# Changes to a minibinder against an SGT1-like protein

The target is an SGT1-like protein from rosids, possibly just one domain of it. Its sequence: MAVELERKAGVAFIDEDYKLAVELFSKALKIRPNNAELLASRAQANIMLHDYLEAVGDAIKAIQLDPSMAKAYLRKG

The starting design is a 72-residue minibinder: SRVERFARMLEPWRPPLRAAAIELVAEGARGSGASDEAIERRADEIVDLLRGWRIENEMELAPIRQLRAALQ

Here is the predicted structure of the unmutated complex.
Amino acid sequence: MAVELERKAGVAFIDEDYKLAVELFSKALKIRPNNAELLASRAQANIMLHDYLEAVGDAIKAIQLDPSMAKAYLRKG
Amino acid sequence: SRVERFARMLEPWRPPLRAAAIELVAEGARGSGASDEAIERRADEIVDLLRGWRIENEMELAPIRQLRAALQ
């Protein structure tokens, strides 16, 4: 069910319903708590909500779980 | 337009995000002896990563947006 929650969260994000996107990503993270991609996705929705502390917290955890995500983006940015 | 898209990537959200990153990095570094400069460098790395993740997220969503438009 985590994959379906993640898909629904992506649809909510596209619809600019960022509150719903955060809720659905959070439910998916309860099932898969150490998924760096889910954390990165929730961080983006939180930025759109101006919840910047939440977004940074998710980013720090995602980097800790998968440092290659940090390495891959530093040069593109 | 492309100019509008580029202007959004220049990021009114960046100063408040940076402030949040400094706060969290400083909290995590409490008692470690980390300098203010080291804390700010780490915060800037986190902000730059979030910027890069935003760009990649938009690229991943584009096909989904196209499919939903075709089905609606």

The site is a mostly helical, largely hydrophobic surface. The binder's helix 1 lies against target Y52, L53 and V56, while helix 2 covers target I47, A59, I60, I63 and Y73 and extends to I14 and D15. Every structure and outcome here is computed, not measured. Each trial makes one or two changes to the incumbent, the best design up to that point.

Trial 1. What L50S does is sharply reduce predicted binding. Binder L50, in helix 2, packs against target I47 and A59, and its backbone hydrogen-bonds to target Q44. With serine, the binder has no reliable placement on the target. A small polar side chain probably cannot fill this hydrophobic spot. The change is dropped.

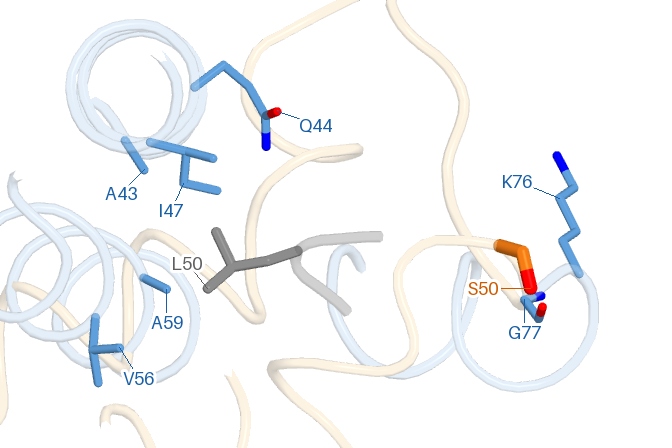
L50S laid onto the earlier pose near target Q44, I47, V56 and A59, with the old side chain gray, the new one orange and target residues blue. The close-ups each come from a single predicted structure, whose polar contacts are dashed; only those that persist from model to model count as bonds in the text.

Trial 2. The R51I and R54A variant is a stronger predicted binder than the incumbent. In helix 2, position 51 makes no lasting target contact with either side chain. R54 grazes target Q44 and M48, and alanine grazes only Q44. Elsewhere, binder W13 gains target M48 and H50 and binder W53 gains Q44, while binder L17 loses I47 and V56 and L50 loses its hydrogen bond. Removing two long, charged side chains may let the helices settle differently, though neither change can be credited alone. Both are carried forward.

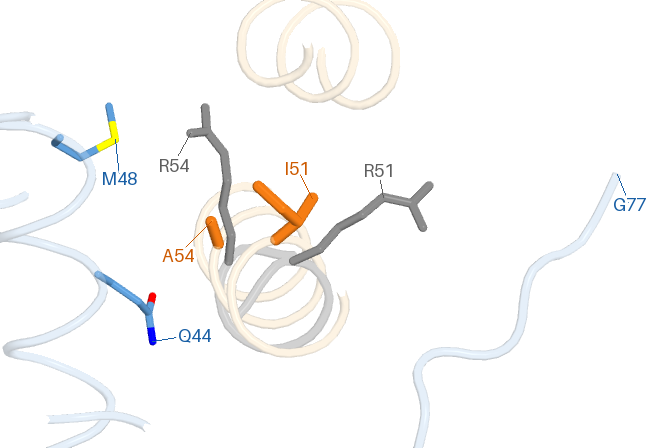
R51I and R54A, with target Q44 and M48.

Trial 3. W13I with A21F is strongly unfavorable for predicted binding. In helix 1, W13 rests against target I47, M48, H50 and Y52, and A21 against target V56. The variant yields no dependable complex. Isoleucine may cover its patch poorly, or phenylalanine may crowd a gap sized for alanine. Neither is kept.

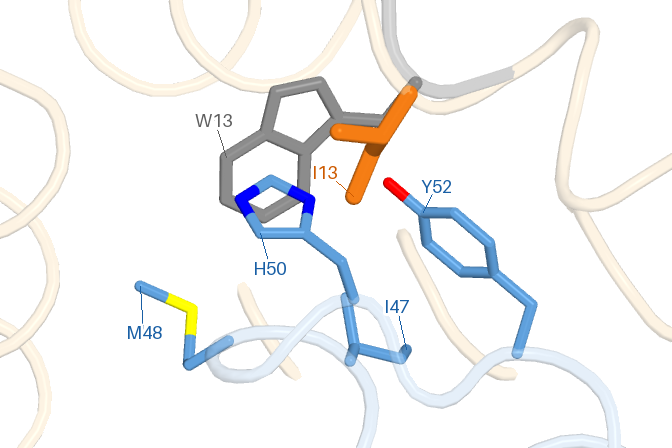
W13I laid onto the earlier pose, with target I47, M48, H50 and Y52.

Trial 4. If A21L and E23L are made, the binder is expected to bind much worse. A21 sits against target V56, and its helix 1 neighbor E23 only brushes target L53. The modelled position of the binder again becomes uncertain. Bulk at 21 is a suspect, as is the loss of a probably solvent-exposed charge at 23. The incumbent stays.

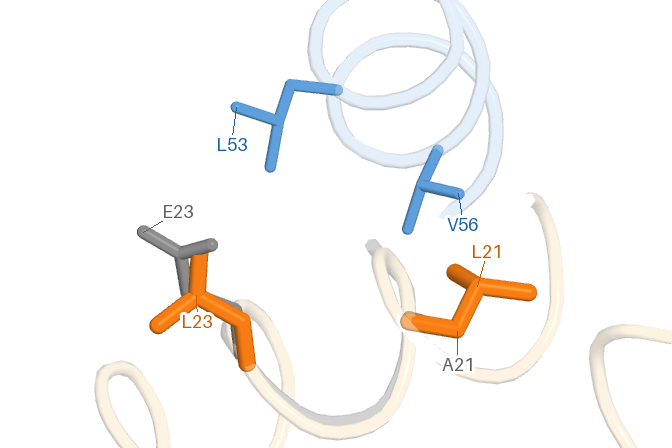
A21L and E23L laid onto the earlier pose, with target L53 and V56.

Trial 5. There is reason to expect that W13L makes binding stronger. The tryptophan touches target I47, M48, H50 and Y52, whereas leucine keeps only Y52, so the contacts do not explain the gain. Leucine suits helices well and may simply fit this one more comfortably. W13L joins the incumbent.

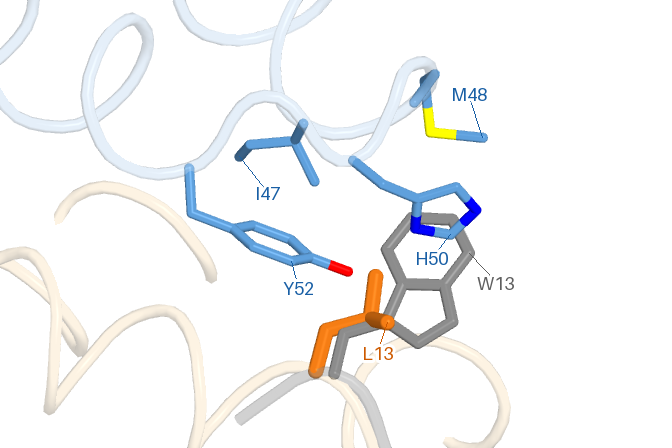
W13L, with target I47, M48, H50 and Y52.

Trial 6. With L50A and R65H, predicted affinity falls far below the incumbent's. Binder L50 packs against target I47, V56 and A59, while alanine touches A59 and I60. Farther along helix 2, R65 hydrogen-bonds to the backbone of target I14 and forms a salt bridge with target E16, but histidine merely grazes I14. Binder R68 also loses its salt bridge to target D15, although binder L17 regains V56. Both the hydrophobic center and the charged end seem to suffer, and the pair is discarded.

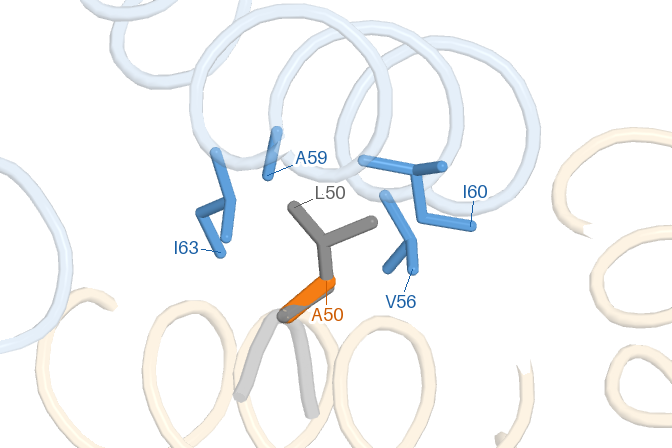
L50A, with the old binder laid onto the new pose beside target V56, A59, I60 and I63.

Trial 7. What E23L and R42Q do together is greatly reduce predicted binding. Binder E23 now packs against target L53, and R42, in helix 2, is just within reach of target I63. No trustworthy arrangement emerges for the variant. E23L has now appeared in two large setbacks, which casts suspicion on it without isolating it. Neither change is retained.

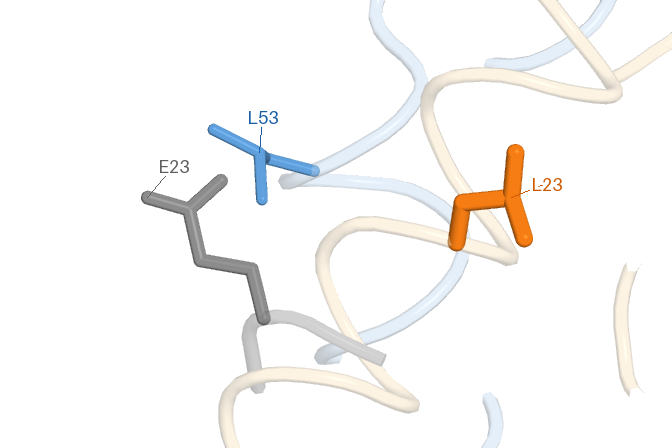
E23L laid onto the earlier pose, with target L53.

Trial 8. The R14E and I46M variant is a far weaker predicted binder than the incumbent. Binder R14, in helix 1, has no stable target contact, while I46, in helix 2, packs against target I60. The variant has no well-defined position on the target. Flexible methionine may fit less snugly than isoleucine, or the charge reversal may disturb the binder itself. Both are dropped.

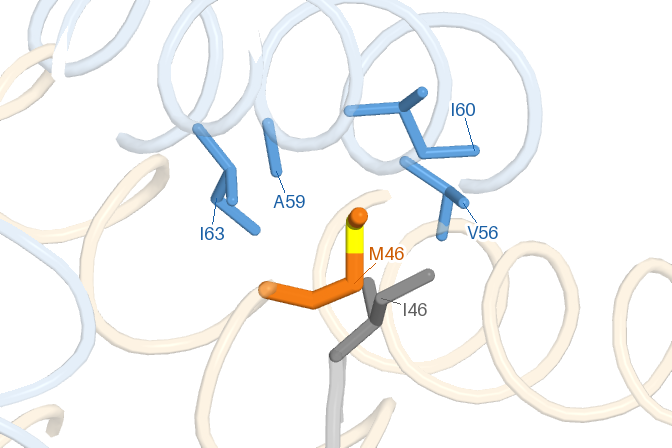
I46M laid onto the earlier pose, with target V56, A59, I60 and I63.

Trial 9. L49V with N57R is favorable for predicted binding. Both lie in helix 2. Valine keeps the leucine's contacts with target I63 and A70 and trades Y73 for L74. N57 packs against and hydrogen-bonds to target Q44, whereas arginine lies along Q44 and F13 and hydrogen-bonds to target S41. Binder W53 also gains a hydrogen bond to the backbone of target M69. The smaller valine may let W53 seat better, and arginine extends the interface, but their shares are unknown. Both enter the incumbent.

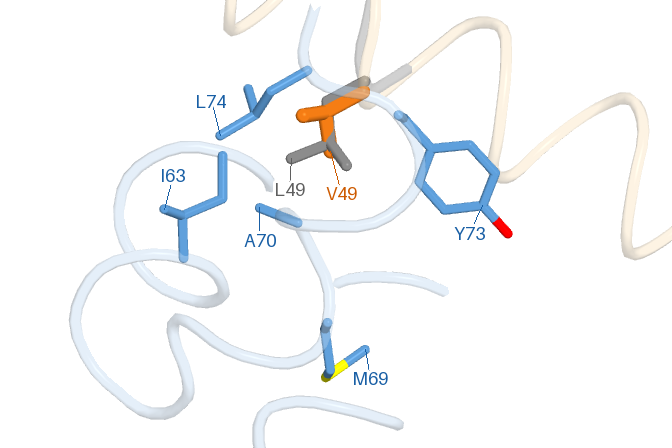
L49V, with target I63, M69, A70, Y73 and L74.

Trial 10. If E45R and D48N are made, the binder is expected to bind about equally well. In helix 2, position 45 packs against target L74 as either glutamate or arginine, probably through the nonpolar stretch both possess. D48 skims target Y73 and R75, and asparagine skims only Y73. Charge seems to matter little at this rim. The incumbent stays.

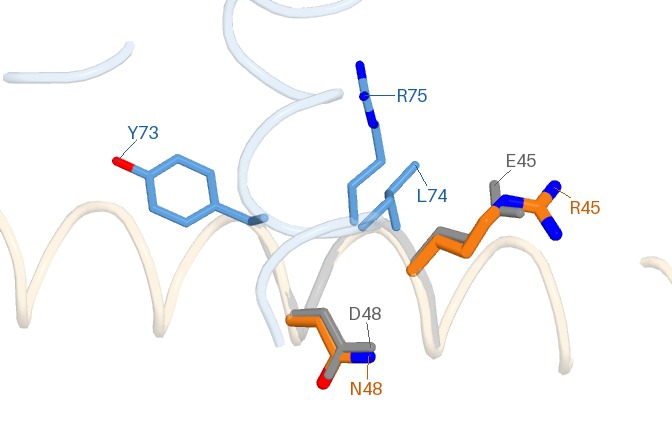
E45R and D48N, with target Y73, L74 and R75.

Trial 11. There is reason to expect that R57T makes binding neither stronger nor weaker. Threonine keeps the contact with target F13 and hydrogen-bonds to target Q44 instead of S41. Binder R65 adds a hydrogen bond to the F13 backbone. Position 57 apparently needs neither length nor charge, provided it can touch F13 and find a polar partner. R57 is retained.

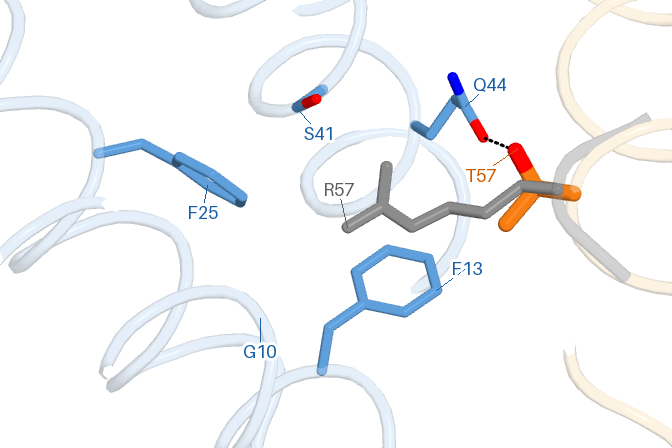
R57T, with target F13, S41 and Q44.

Trial 12. With R14L and A21M, predicted affinity drops far below the incumbent's. Binder position 14 stays off the target, while methionine at 21 touches target I60 as well as V56. Binder L17 and A20 gain V56 and V49 gains Y73, but L50 loses V56 and W53 loses Q44. This third enlargement of A21 may wedge the central residues out of place, though each has come with a second change. The pair is dropped.

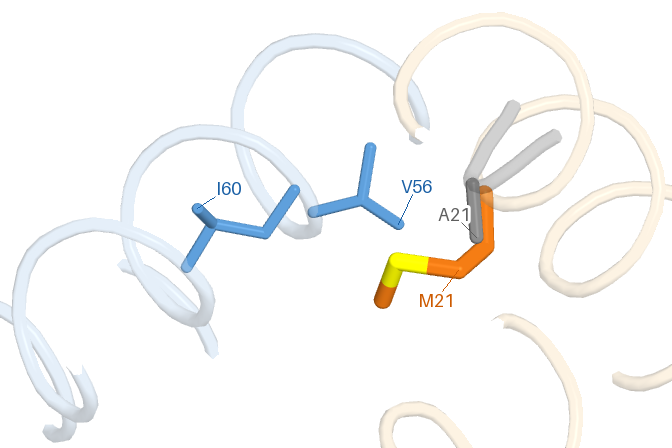
A21M, with target V56 and I60.

Trial 13. What E56I and R68I do is leave predicted binding about as it was. In helix 2, E56 hydrogen-bonds to target Y73, and R68 packs against target I14 and forms a salt bridge with D15. The isoleucines only brush Y73 and I14, and binder W53 trades target Q44 for A62. These two polar links appear dispensable, perhaps because water competes for them. The incumbent stays.

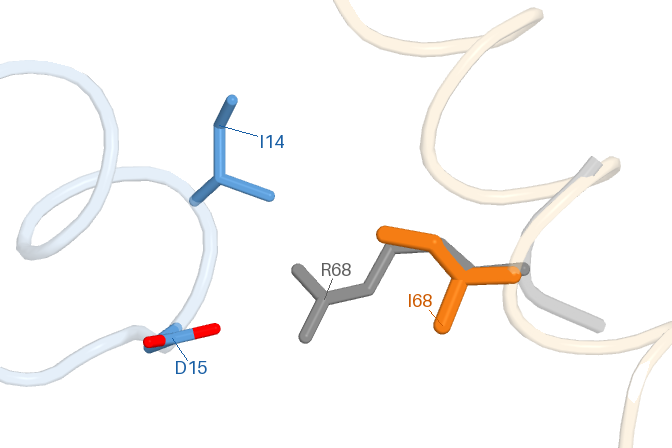
R68I, with target I14 and D15.

Trial 14. The R65P variant is a weaker predicted binder than the incumbent. Proline gives up the hydrogen bond to the target I14 backbone and the salt bridge with E16, with no steady contact in return, and binder W53 loses target Q44. Proline can also distort a helix, so the cost may reflect both lost bonds and altered shape. R65 remains.

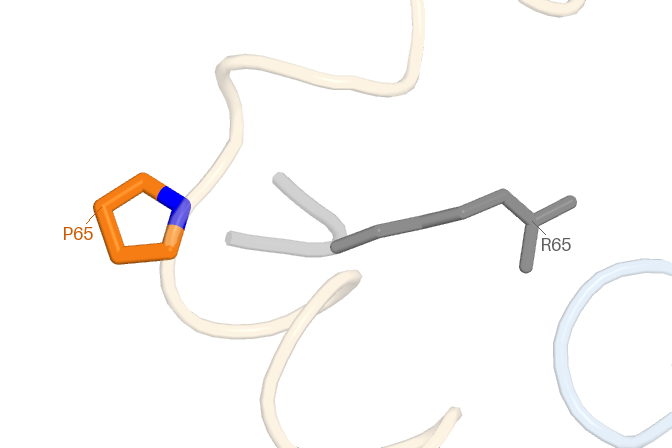
R65P, with the old binder laid onto the new pose and no target residue near enough to draw.

Trial 15. R14W is unfavorable for predicted binding. Neither side chain holds a contact with the target, so the interface offers no explanation. Since variants with glutamate or leucine here also fare poorly, binder R14 may support the binder's own structure. The change is dropped.

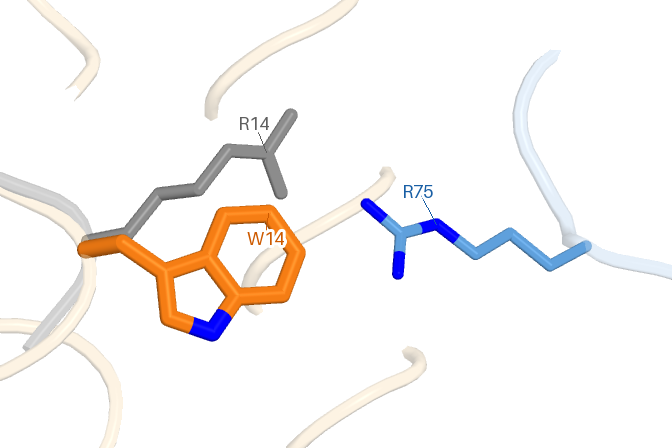
R14W, with target R75.

Trial 16. If M9K and L24F are made, the binder is expected to bind worse. In helix 1, M9 grazes target M48, a contact lysine loses. L24 packs against target L53, V56 and I60. Phenylalanine keeps the last two but trades L53 for G57, and binder E23 picks up L53. The flat ring may fit less well than leucine, or lysine may be at fault. Neither is kept.

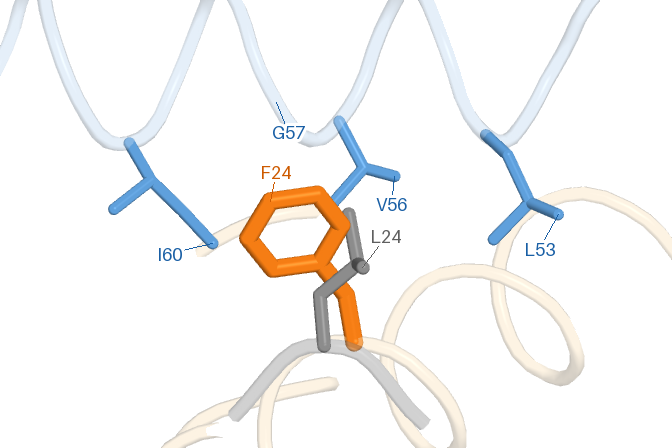
L24F, with target L53, V56, G57 and I60.

Trial 17. There is reason to expect that L13K with A62D makes binding neither stronger nor weaker. Lysine keeps the leucine's contact with target Y52 and adds I47, presumably using its hydrocarbon stem. Binder position 62, in helix 2, stays clear of the target as either residue, and binder W53 trades target Q44 for target A62. Both positions seem to tolerate a charge. The incumbent stays.

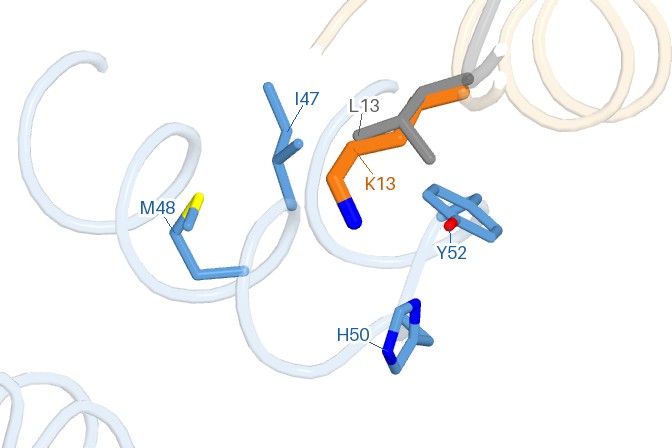
L13K, with target I47, M48, H50 and Y52.

The best design overall is the one from trial 9, carrying W13L, L49V, R51I, R54A and N57R. It has a confidently modelled interface and is predicted to bind far better than the starting design. Its sequence: SRVERFARMLEPLRPPLRAAAIELVAEGARGSGASDEAIERRADEIVDVLIGWAIEREMELAPIRQLRAALQ

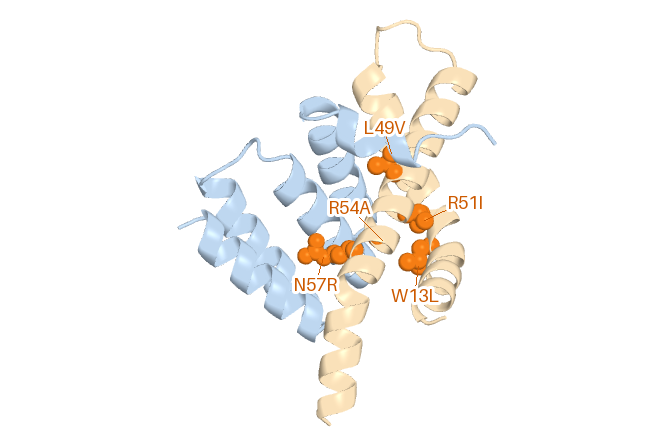
The final complex, with the target pale blue, the binder pale orange and side chains that differ from the start as orange spheres.

The predictions favor a hydrophobic center on helix 2. Binder L50 lies against target I47, V56 and A59, flanked by I46 on target I60 and V49 on target I63, A70 and L74. Binder W53, never changed, spans target A40, Q44, A59, I63, M69 and Y73. On helix 1, the favored arrangement has leucine rather than tryptophan at 13 against target Y52, with lysine apparently tolerated, and alanine at 21 and leucine at 24 against target V56.

Toward the other end of the site, the predictions favor arginine or threonine at binder 57, beside target F13 and Q44, and arginine at 65, reaching target I14 and E16. Binder L61 and I64, both untested, cover target I14. The charges at binder 45, 48, 56 and 68 appear negotiable, and the pair I51 and A54 is preferred to two arginines.

The predictions most clearly disfavor a small polar residue at binder 50, proline at 65 and tryptophan at 14. Paired changes also counsel against enlarging A21 or replacing E23 with leucine.